The starting design was an antibody Fv that sat across a loop-rich face of a DUF2703 domain-containing protein from Nitrospiraceae.

Target: MIIEVFYFDGCPSYPKAVEQVQKVLKEERLDLSIDSVPVETHEEALAHRFLRSPTIRVNGLDIEVQARAREDFGLKCRLYQTGGILVGLPDANLIKESLRESLKE

Starting design: VH: QVQLQESGPGLVAPSQSLSITCTVSGFSLTKSDVNWVRQPPGKGLEWLGMIFVQGFAAYNSALKSRLSISKDNSKSQVFLKMNSLHTDDTARYYCAREDLNEFDYWGQGTTVTVSS VL: DIVLTQSPASLSASVGETVTITCRASGNIRGLLAWYQQKQGKSPQLLVYYATKLADGVPSRFSGSGSGTQYSLKINSLQPDDFGSYYCQHDGDFSWTFGGGTKLEIK

Computed backbone of the complex, before any changes:
């Protein structure tokens, strides 16, 4: 299982996203490493299909199922919806459900 | 080919509301954000707000109390509404597609005049 | 919010000259700055993105530079078709801001 966190340099949500993934991994008792992938240019954003920062993938799939068909790529912050509120950080349950889904394979 | 086209009322009385429709083609509103920009006669560009692919909107803080932006993905249309018009709202109104942090395609704009 | 201060507000130059337009940001914008050209009566068109990258079809006599809070657009060997207004722009995540513009008039 591969966990990737894509970010642009200076994104304030990136360190918090890594901490959130680490917290969920500990709770789920998974000993996995996180691959942090910097995205520095528009060309890299296209190549990685970077849906803004942070983007989190488990085995290459975005943790947000509805986002997998999106193409709003860019070097800026990403909106996540948590409890009806828009924030720059994914909910821990979104990460947890993606990890559990991948383990069922 | 990507195209955007604004359609608005032309002339509107003060204190009334403005409604402008941006019709897009050559791309999907489920894949790109759309922005609204206006330009008063002889003046610079002013960002008004945007609609995200997810359907949420963001607004210029100075104008947000009077603005509403929405869209209909199935009709390929983005809507701008502005309430409580005054003569300073006279401008050319544009919609533009956002790609990789930039406005790469713009409509030709529609002129709105606020006058008695 | 980031404020962009563009200078000069207007500029006159002769064909063949080199001109430089500046854009100062109120805070570090990490190169997230674009330049647009607007000819009279037309929609703006993207010239430069990410501070230094030329948009498709833009002549190489245009160049963008800068970092942090200081940015410039340079036009070498000015042509009659370069006549118009120029705007810098910053992406502030969930908002956008434009500089005040520079009107370039050819003598």
């Amino acid at each position: 299982m591969i966990i990737e966190v894509f970010y642009f340099d200076g994104c304030p949500s990136y360190p918090k996203a890594v901490e959130q993934v680490q917290k969920v991994l500990k709770e789920e008792r998974l000993d996995l490493s996180i691959d942090s992938v910097p995205v520095e240019t528009h060309e890299e954003a296209l190549a990685h299909r970077f849906l803004r920062s942070p983007t989190i993938r488990v085995n290459g799939l975005d943790i947000e199922v509805q986002a997998r068909a999106r193409e709003d790529f860019g070097l800026k912050c990403r909106l996540y919806q948590t409890g009806g509120i828009l924030v720059g950080l994914p909910d821990a349950n979104l990460i947890k459900e993606s990890l559990r889904e991948s383990l069922k394979e | 080919q990507v195209q955007l086209q604004e359609s608005g009322p032309g002339l509107v009385a003060p204190s009334q509301s403005l409604s402008i429709t941006c019709t897009v083609s050559g791309f999907s509103l489920t894949k790109s954000d759309v922005n609204w920009v206006r330009q008063p006669p002889g003046k610079g560009l002013e960002w008004l707000g945007m609609i995200f692919v997810q359907g949420f909107a963001a607004y210029n803080s100075a104008l947000k109390s009077r603005l509403s932006i929405s869209k209909d993905n199935s009709k390929s249309q983005v809507f701008l509404k502005m309430n409580s018009l005054h003569t300073d709202d006279t401008a050319r109104y544009y919609c533009a597609r956002e790609d990789l942090n930039e406005f790469d395609y713009w409509g030709q704009g529609t002129t709105v005049t606020v006058s008695s | 919010d980031i404020v962009l201060t563009q200078s000069p507000a207007s500029l006159s130059a002769s064909v063949g000259e080199t001109v430089t337009i500046t854009c100062r940001a109120s805070g570090n914008i990490r190169g997230l700055l674009a330049w647009y050209q607007q000819k009279q009566g037309k929609s703006p068109q993207l010239l430069v993105y990410y501070a230094t990258k030329l948009a498709d079809g833009v002549p190489s006599r245009f160049s963008g530079s800068g970092s942090g809070t200081q940015y410039s657009l340079k036009i070498n060997s000015l042509q009659p078709d370069d006549f118009g207004s120029y705007y810098c722009q910053h992406d502030g995540d969930f908002s956008w801001t434009f500089g005040g513009g520079t009107k370039l008039e050819i003598k």

Numbering is sequential along each chain; binder residues are marked VH or VL, and the others belong to the target. Salt bridges joined VH Lys31 to Glu71, VH Asp33 to Arg52, and both VH Glu98 and VL Asp91 to Lys76. VH Leu100 rested against His42, Leu46 and Phe73, while VH Phe52 and VL Phe94 met Leu79.

All effects rest on a structure prediction model's scoring of the interface, so structures and outcomes alike were computed, not measured. Each variant was built on and compared with the best design so far, called the reference.

The variant combining VH Lys31Asn, VH Phe52His and VL Asp93Glu ranked lower. The neutral asparagine gave up the Glu71 salt bridge, and the histidine traded packing on Leu79 for a hydrogen bond to Arg52. The glutamate's closer contact with Cys77 apparently did not compensate.

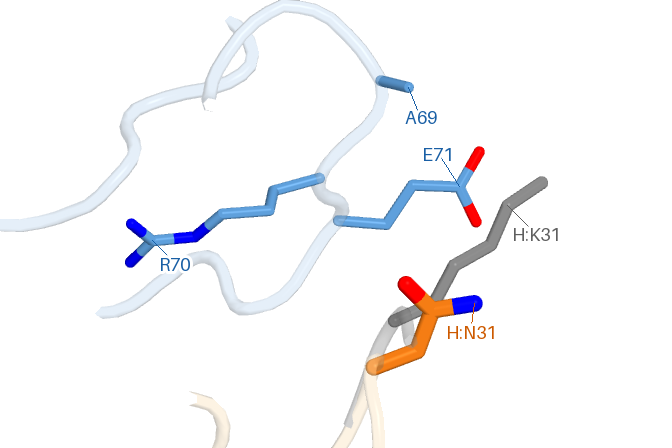
VH Lys31Asn, with the old side chain in gray, the new one in orange, and target Ala69, Arg70 and Glu71 in blue. Here and below, any dashes link polar atoms that lie close in one sampled model; a bond that most other predictions lack is treated as absent in the text.

With VH Lys31Tyr and VL Leu32Lys, predicted affinity decreased sharply. The complex could not be modelled reliably, but removing the charge paired with Glu71 and adding one near the nonpolar Leu75 were both plausible costs.

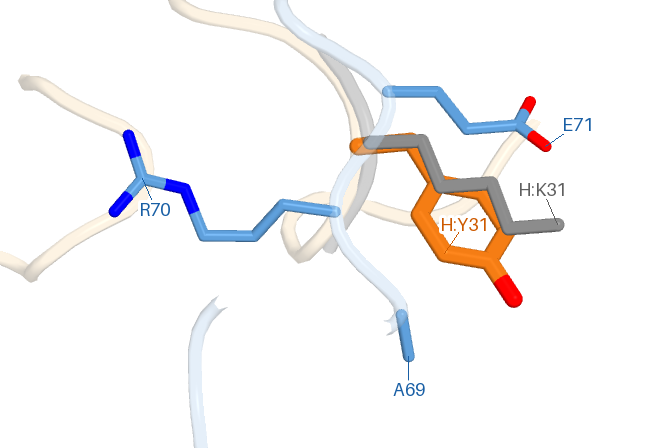
VH Lys31Tyr beside target Ala69, Arg70 and Glu71.

VH Asp33Glu with VH Glu98Arg was strongly disfavored by the calculation. The original acids had paired with Arg52 and Lys76, respectively. No dependable pose emerged, so repulsion between the new arginine and these basic residues remained an inference.

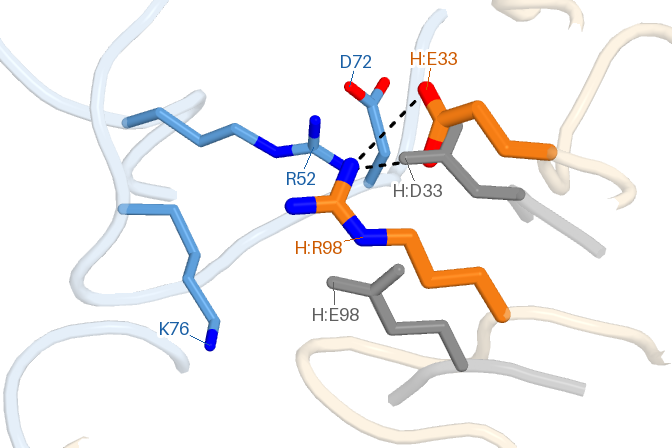
VH Asp33Glu and VH Glu98Arg with target Arg52, Asp72 and Lys76.

VH Leu100Ile, together with VL Arg30Gly, Leu32Phe and Phe94Arg, was far inferior by the score. The binding geometry became uncertain. Reshaping the side chain against His42, Leu46 and Phe73 may have hurt, as may putting a charge where a ring had covered Cys77 and Leu79.

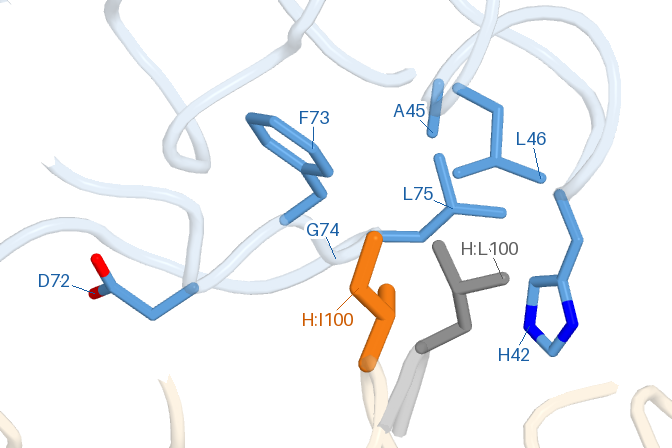
VH Leu100Ile, overlaid on the reference pose, near target His42, Leu46 and Phe73.

With VH Asp33Val and VH Val53Thr, predicted affinity decreased. The new valine removed a like charge near Asp72 and packed against that residue, but forfeited the Arg52 salt bridge. That loss may have outweighed new hydrogen bonds from the threonine to Arg70 and from VL Arg30 to the Asp9 backbone.

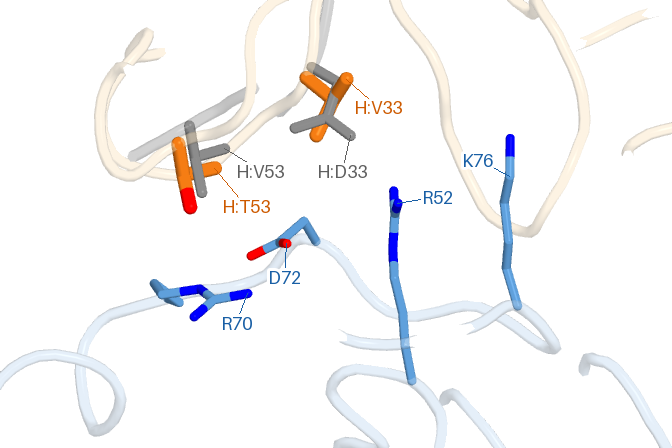
VH Val53Thr and VH Asp33Val with target Arg52, Arg70, Asp72 and Lys76.

A variant carrying VH Val53Asn, Phe56Val, Glu98Asn and Glu102Thr ranked far lower. Its placement was too uncertain to interpret. It lacked one of the acids serving Lys76, a likely liability, and also altered side chains that had packed on Arg70, Leu86 and His42.

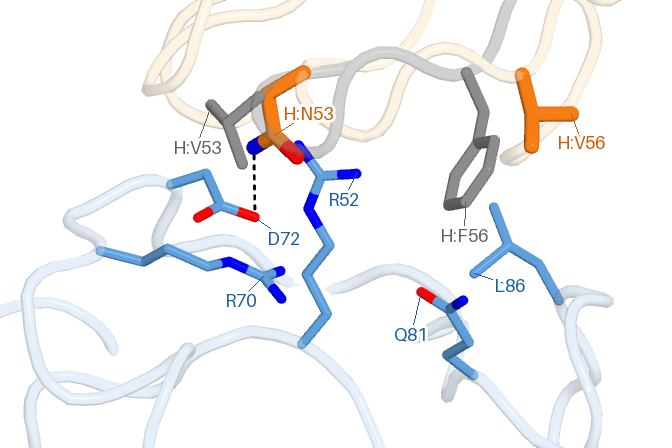
VH Val53Asn and VH Phe56Val near target Arg70, Asp72, Gln81 and Leu86.

Pairing VH Lys31Leu with VH Phe52Val decreased predicted affinity steeply and left the pose in doubt. Leucine offered no charge to Glu71, and the short valine may have failed to reach Leu79 as the ring had.

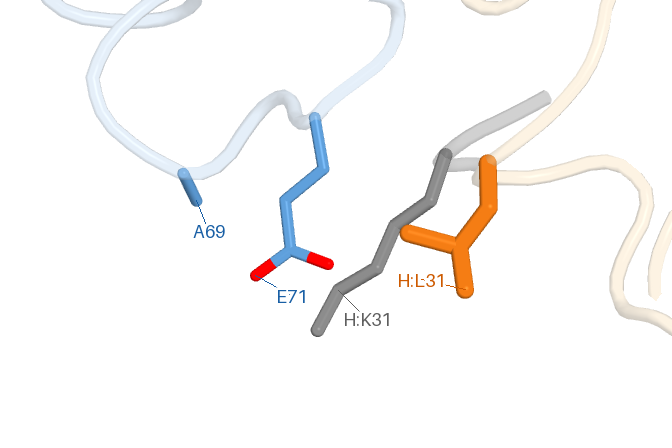
VH Lys31Leu beside target Ala69 and Glu71.

VH Phe56Val and Leu100Val, with VL Leu32Ile and Phe94Asn, were favored by the calculation, and all were carried forward. VL Asn94 exchanged the ring's contacts with Cys77 and Leu79 for packing and a hydrogen bond at Lys76, whose ammonium group suits an amide oxygen. The smaller valines covered less, VH Val56 keeping Leu86 and VH Val100 keeping His42 and Phe73, while VL Ile32 only grazed Leu75. Elsewhere, VH Lys31 and VH Gln54 gained hydrogen bonds to the target backbone. The added polar contacts may explain the gain, though no substitution was isolated.

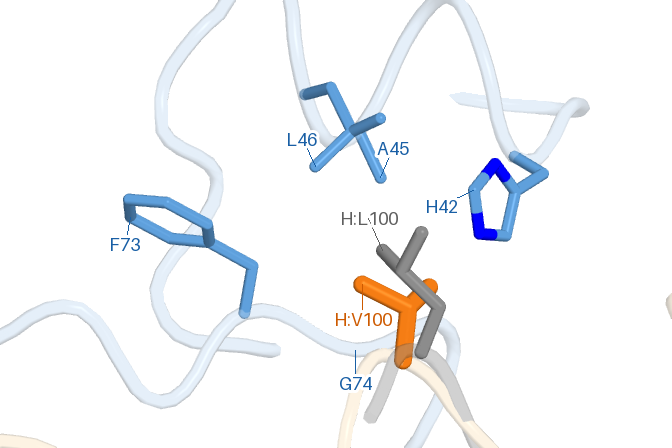
VH Leu100Val among target His42, Ala45, Leu46, Phe73 and Gly74.

Adding VH Asp99His, VL Gly92Asp and VL Trp96Phe increased predicted affinity greatly, giving a new reference. The contacts did not explain so large a change. The histidine brushed His42 and Leu46 where aspartate had found no lasting partner, VL position 92 still had none, and the phenylalanine skirted Lys76 as tryptophan had. VH Gln54 even lost its packing on Arg70.

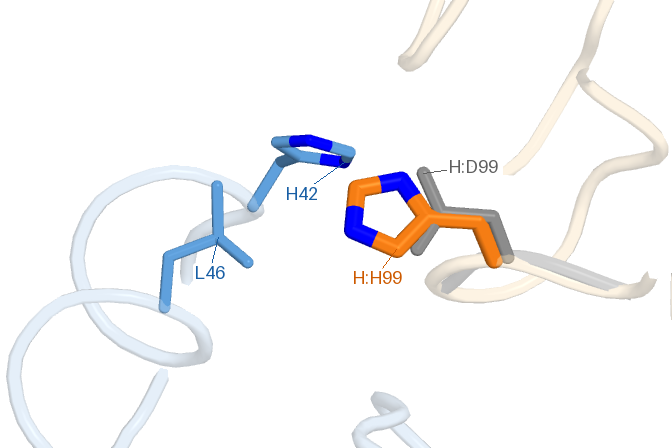
VH Asp99His near target His42 and Leu46.

The variant with VL Gly31Lys and VL Ser95Val ranked higher, and both substitutions were kept. Neither position engaged the target steadily before or after, so the effect was perhaps indirect, through loop shape. The neighboring VL Arg30 gained packing on Gly10, although VH Val100 stopped packing on Phe73 and VL Lys53 lost a salt bridge to Glu43.

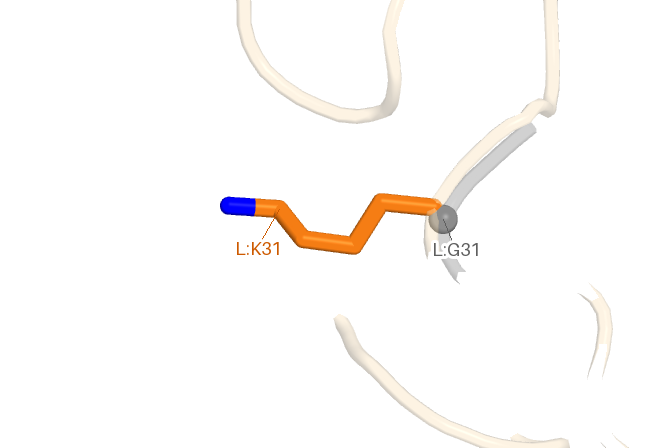
VL Gly31Lys, with no target residue near enough to draw.

VH Phe52Gln with VL Asp93Glu left predicted affinity essentially unchanged, and the reference stood. The glutamine loosened the contact with Leu79. The glutamate preserved the aspartate's packing and backbone hydrogen bond at Cys77 and, being longer, also reached Lys76, so losses and gains may have balanced.

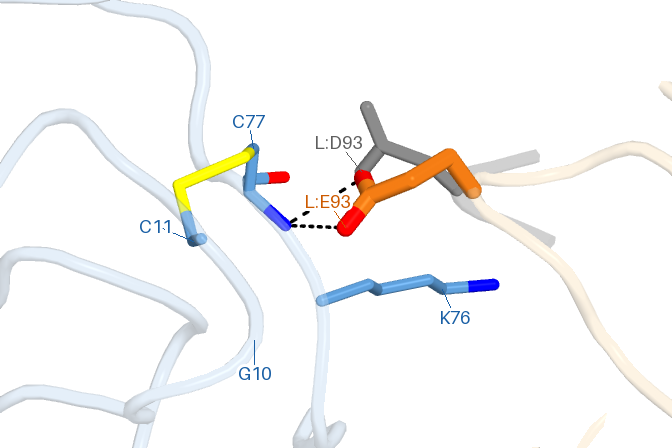
VL Asp93Glu with target Gly10, Cys11, Lys76 and Cys77.

VH Glu98Asp, His99Tyr and Asn101Asp, combined with VL Asp91Leu, proved far inferior by the score. The shorter VH Asp98 held Lys76 but missed Arg52, whereas the reference glutamate bridged both. VL Leu91 gave up a salt bridge to Lys76, and VH Tyr99 merely skimmed Leu46. Although VH Asp101 and VH Asp33 formed new bridges to Lys76, VL Arg30 lost Phe8 and Asp9. The placement of the acids thus seemed to matter, beyond their total charge.

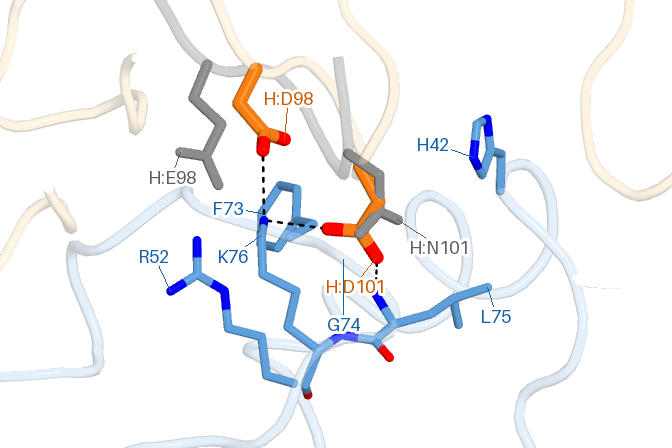
VH Asn101Asp and VH Glu98Asp near target Arg52, Gly74, Leu75 and Lys76.

A variant with VH Phe52Tyr and VL Tyr49His ranked about level with the reference and was not adopted. Each new ring took over its predecessor's packing, on Leu79 and His42 respectively, which probably explained the tolerance.

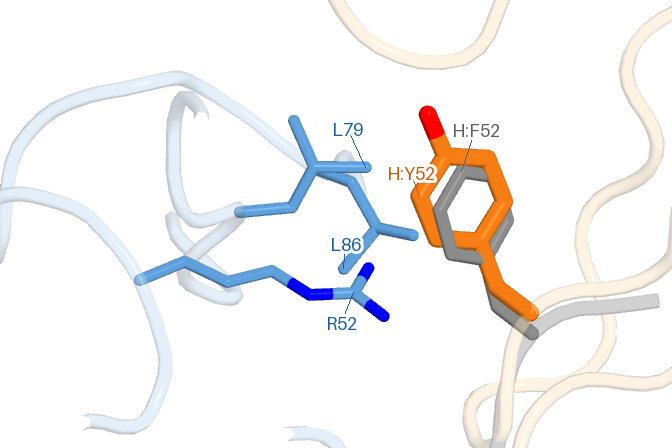
VH Phe52Tyr beside target Arg52, Leu79 and Leu86.

VH Val53Ile, with VL Arg30Leu, Lys53Ser and Asn94Leu, was disfavored by the calculation. The isoleucine still lay against Arg70 and Asp72, and the serine lost only a faint contact with Glu43. The leucines were likelier causes: VL Leu30 kept Phe8 but could not pair with Asp9, and VL Leu94 could not hydrogen-bond to Lys76.

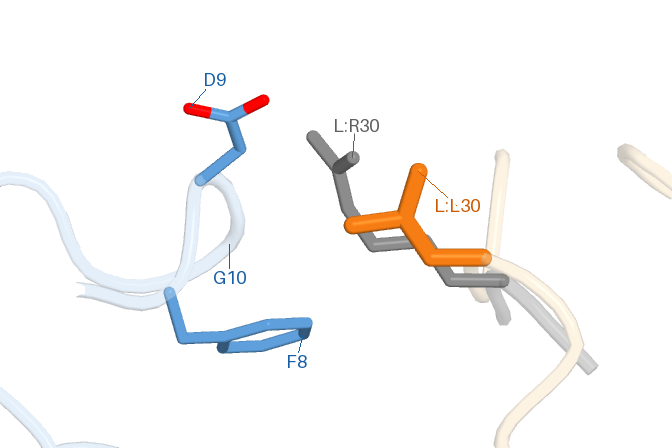
VL Arg30Leu with target Phe8, Asp9 and Gly10.

The combination of VH Phe52Ile, VH Gln54His and VL Tyr49Arg ranked much lower. The isoleucine met Leu86 instead of Leu79, the histidine bonded to Glu64 instead of the Leu79 backbone, and the arginine abandoned His42. VH Lys31 also lost Glu71, suggesting that the binder had shifted on the target.

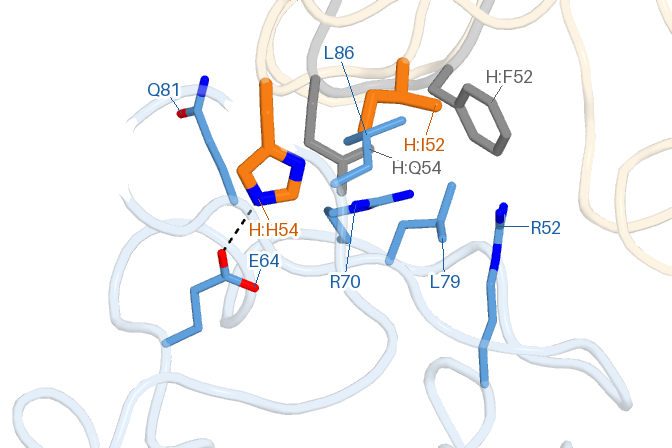
VH Gln54His and VH Phe52Ile near target Glu64, Leu79, Gln81 and Leu86.

With VH Lys31Tyr, VH Val100Ala and VL Arg30Lys, predicted affinity decreased by a wide margin. The tyrosine lay on Ala69 and Arg70 in place of the bonds to Glu71 and Asp72. Alanine, apparently too small to cover His42 and Leu46, made a backbone hydrogen bond to Lys76 instead. VL Lys30 retained Phe8 but, despite its charge, lost Asp9.

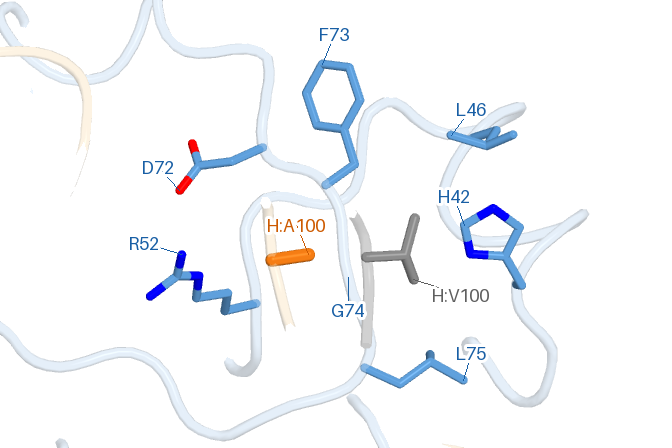
VH Val100Ala near target His42, Leu46, Phe73 and Gly74.

The best design overall ranked far higher than the start. It carried VH Phe56Val, Asp99His and Leu100Val, with VL Gly31Lys, Leu32Ile, Gly92Asp, Phe94Asn, Ser95Val and Trp96Phe.

Final design: VH: QVQLQESGPGLVAPSQSLSITCTVSGFSLTKSDVNWVRQPPGKGLEWLGMIFVQGVAAYNSALKSRLSISKDNSKSQVFLKMNSLHTDDTARYYCAREHVNEFDYWGQGTTVTVSS VL: DIVLTQSPASLSASVGETVTITCRASGNIRKILAWYQQKQGKSPQLLVYYATKLADGVPSRFSGSGSGTQYSLKINSLQPDDFGSYYCQHDDDNVFTFGGGTKLEIK

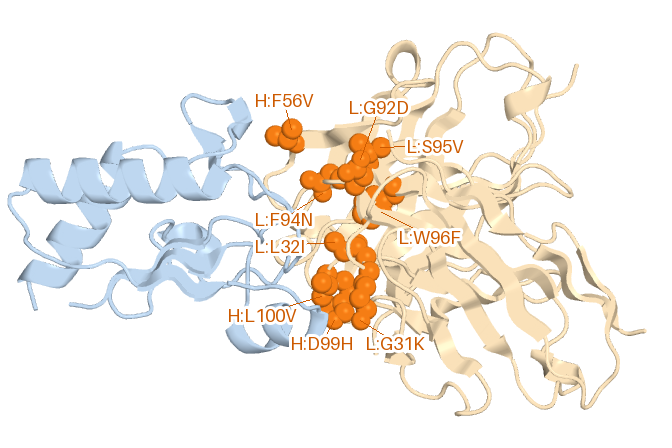
The final complex, with the target in pale blue, the binder in pale orange and the substituted side chains as orange spheres.

The predictions favored a binder that matched this target's exposed charges: VH Lys31 for Glu71, VL Arg30 for Asp9, and acids at VH 33, VH 98 and VL 91 for Arg52 and Lys76, supported by the amide of VL Asn94. Around these, they favored moderate aliphatic side chains at VH 100 against His42 and Leu46, at VH 56 against Leu86 and at VL 32 against Phe8 and Leu75, plus a ring at VL 49 against His42. VH Gln54, VH Asn101, VL Tyr50 and VL Asp93 supplied hydrogen bonds to the target backbone, while VH 52 accepted phenylalanine, tyrosine or glutamine. The calculation disfavored every variant that replaced VH Lys31 or VL Arg30 or altered those three acids, although substitutions always came in groups, so each individual preference remained an inference.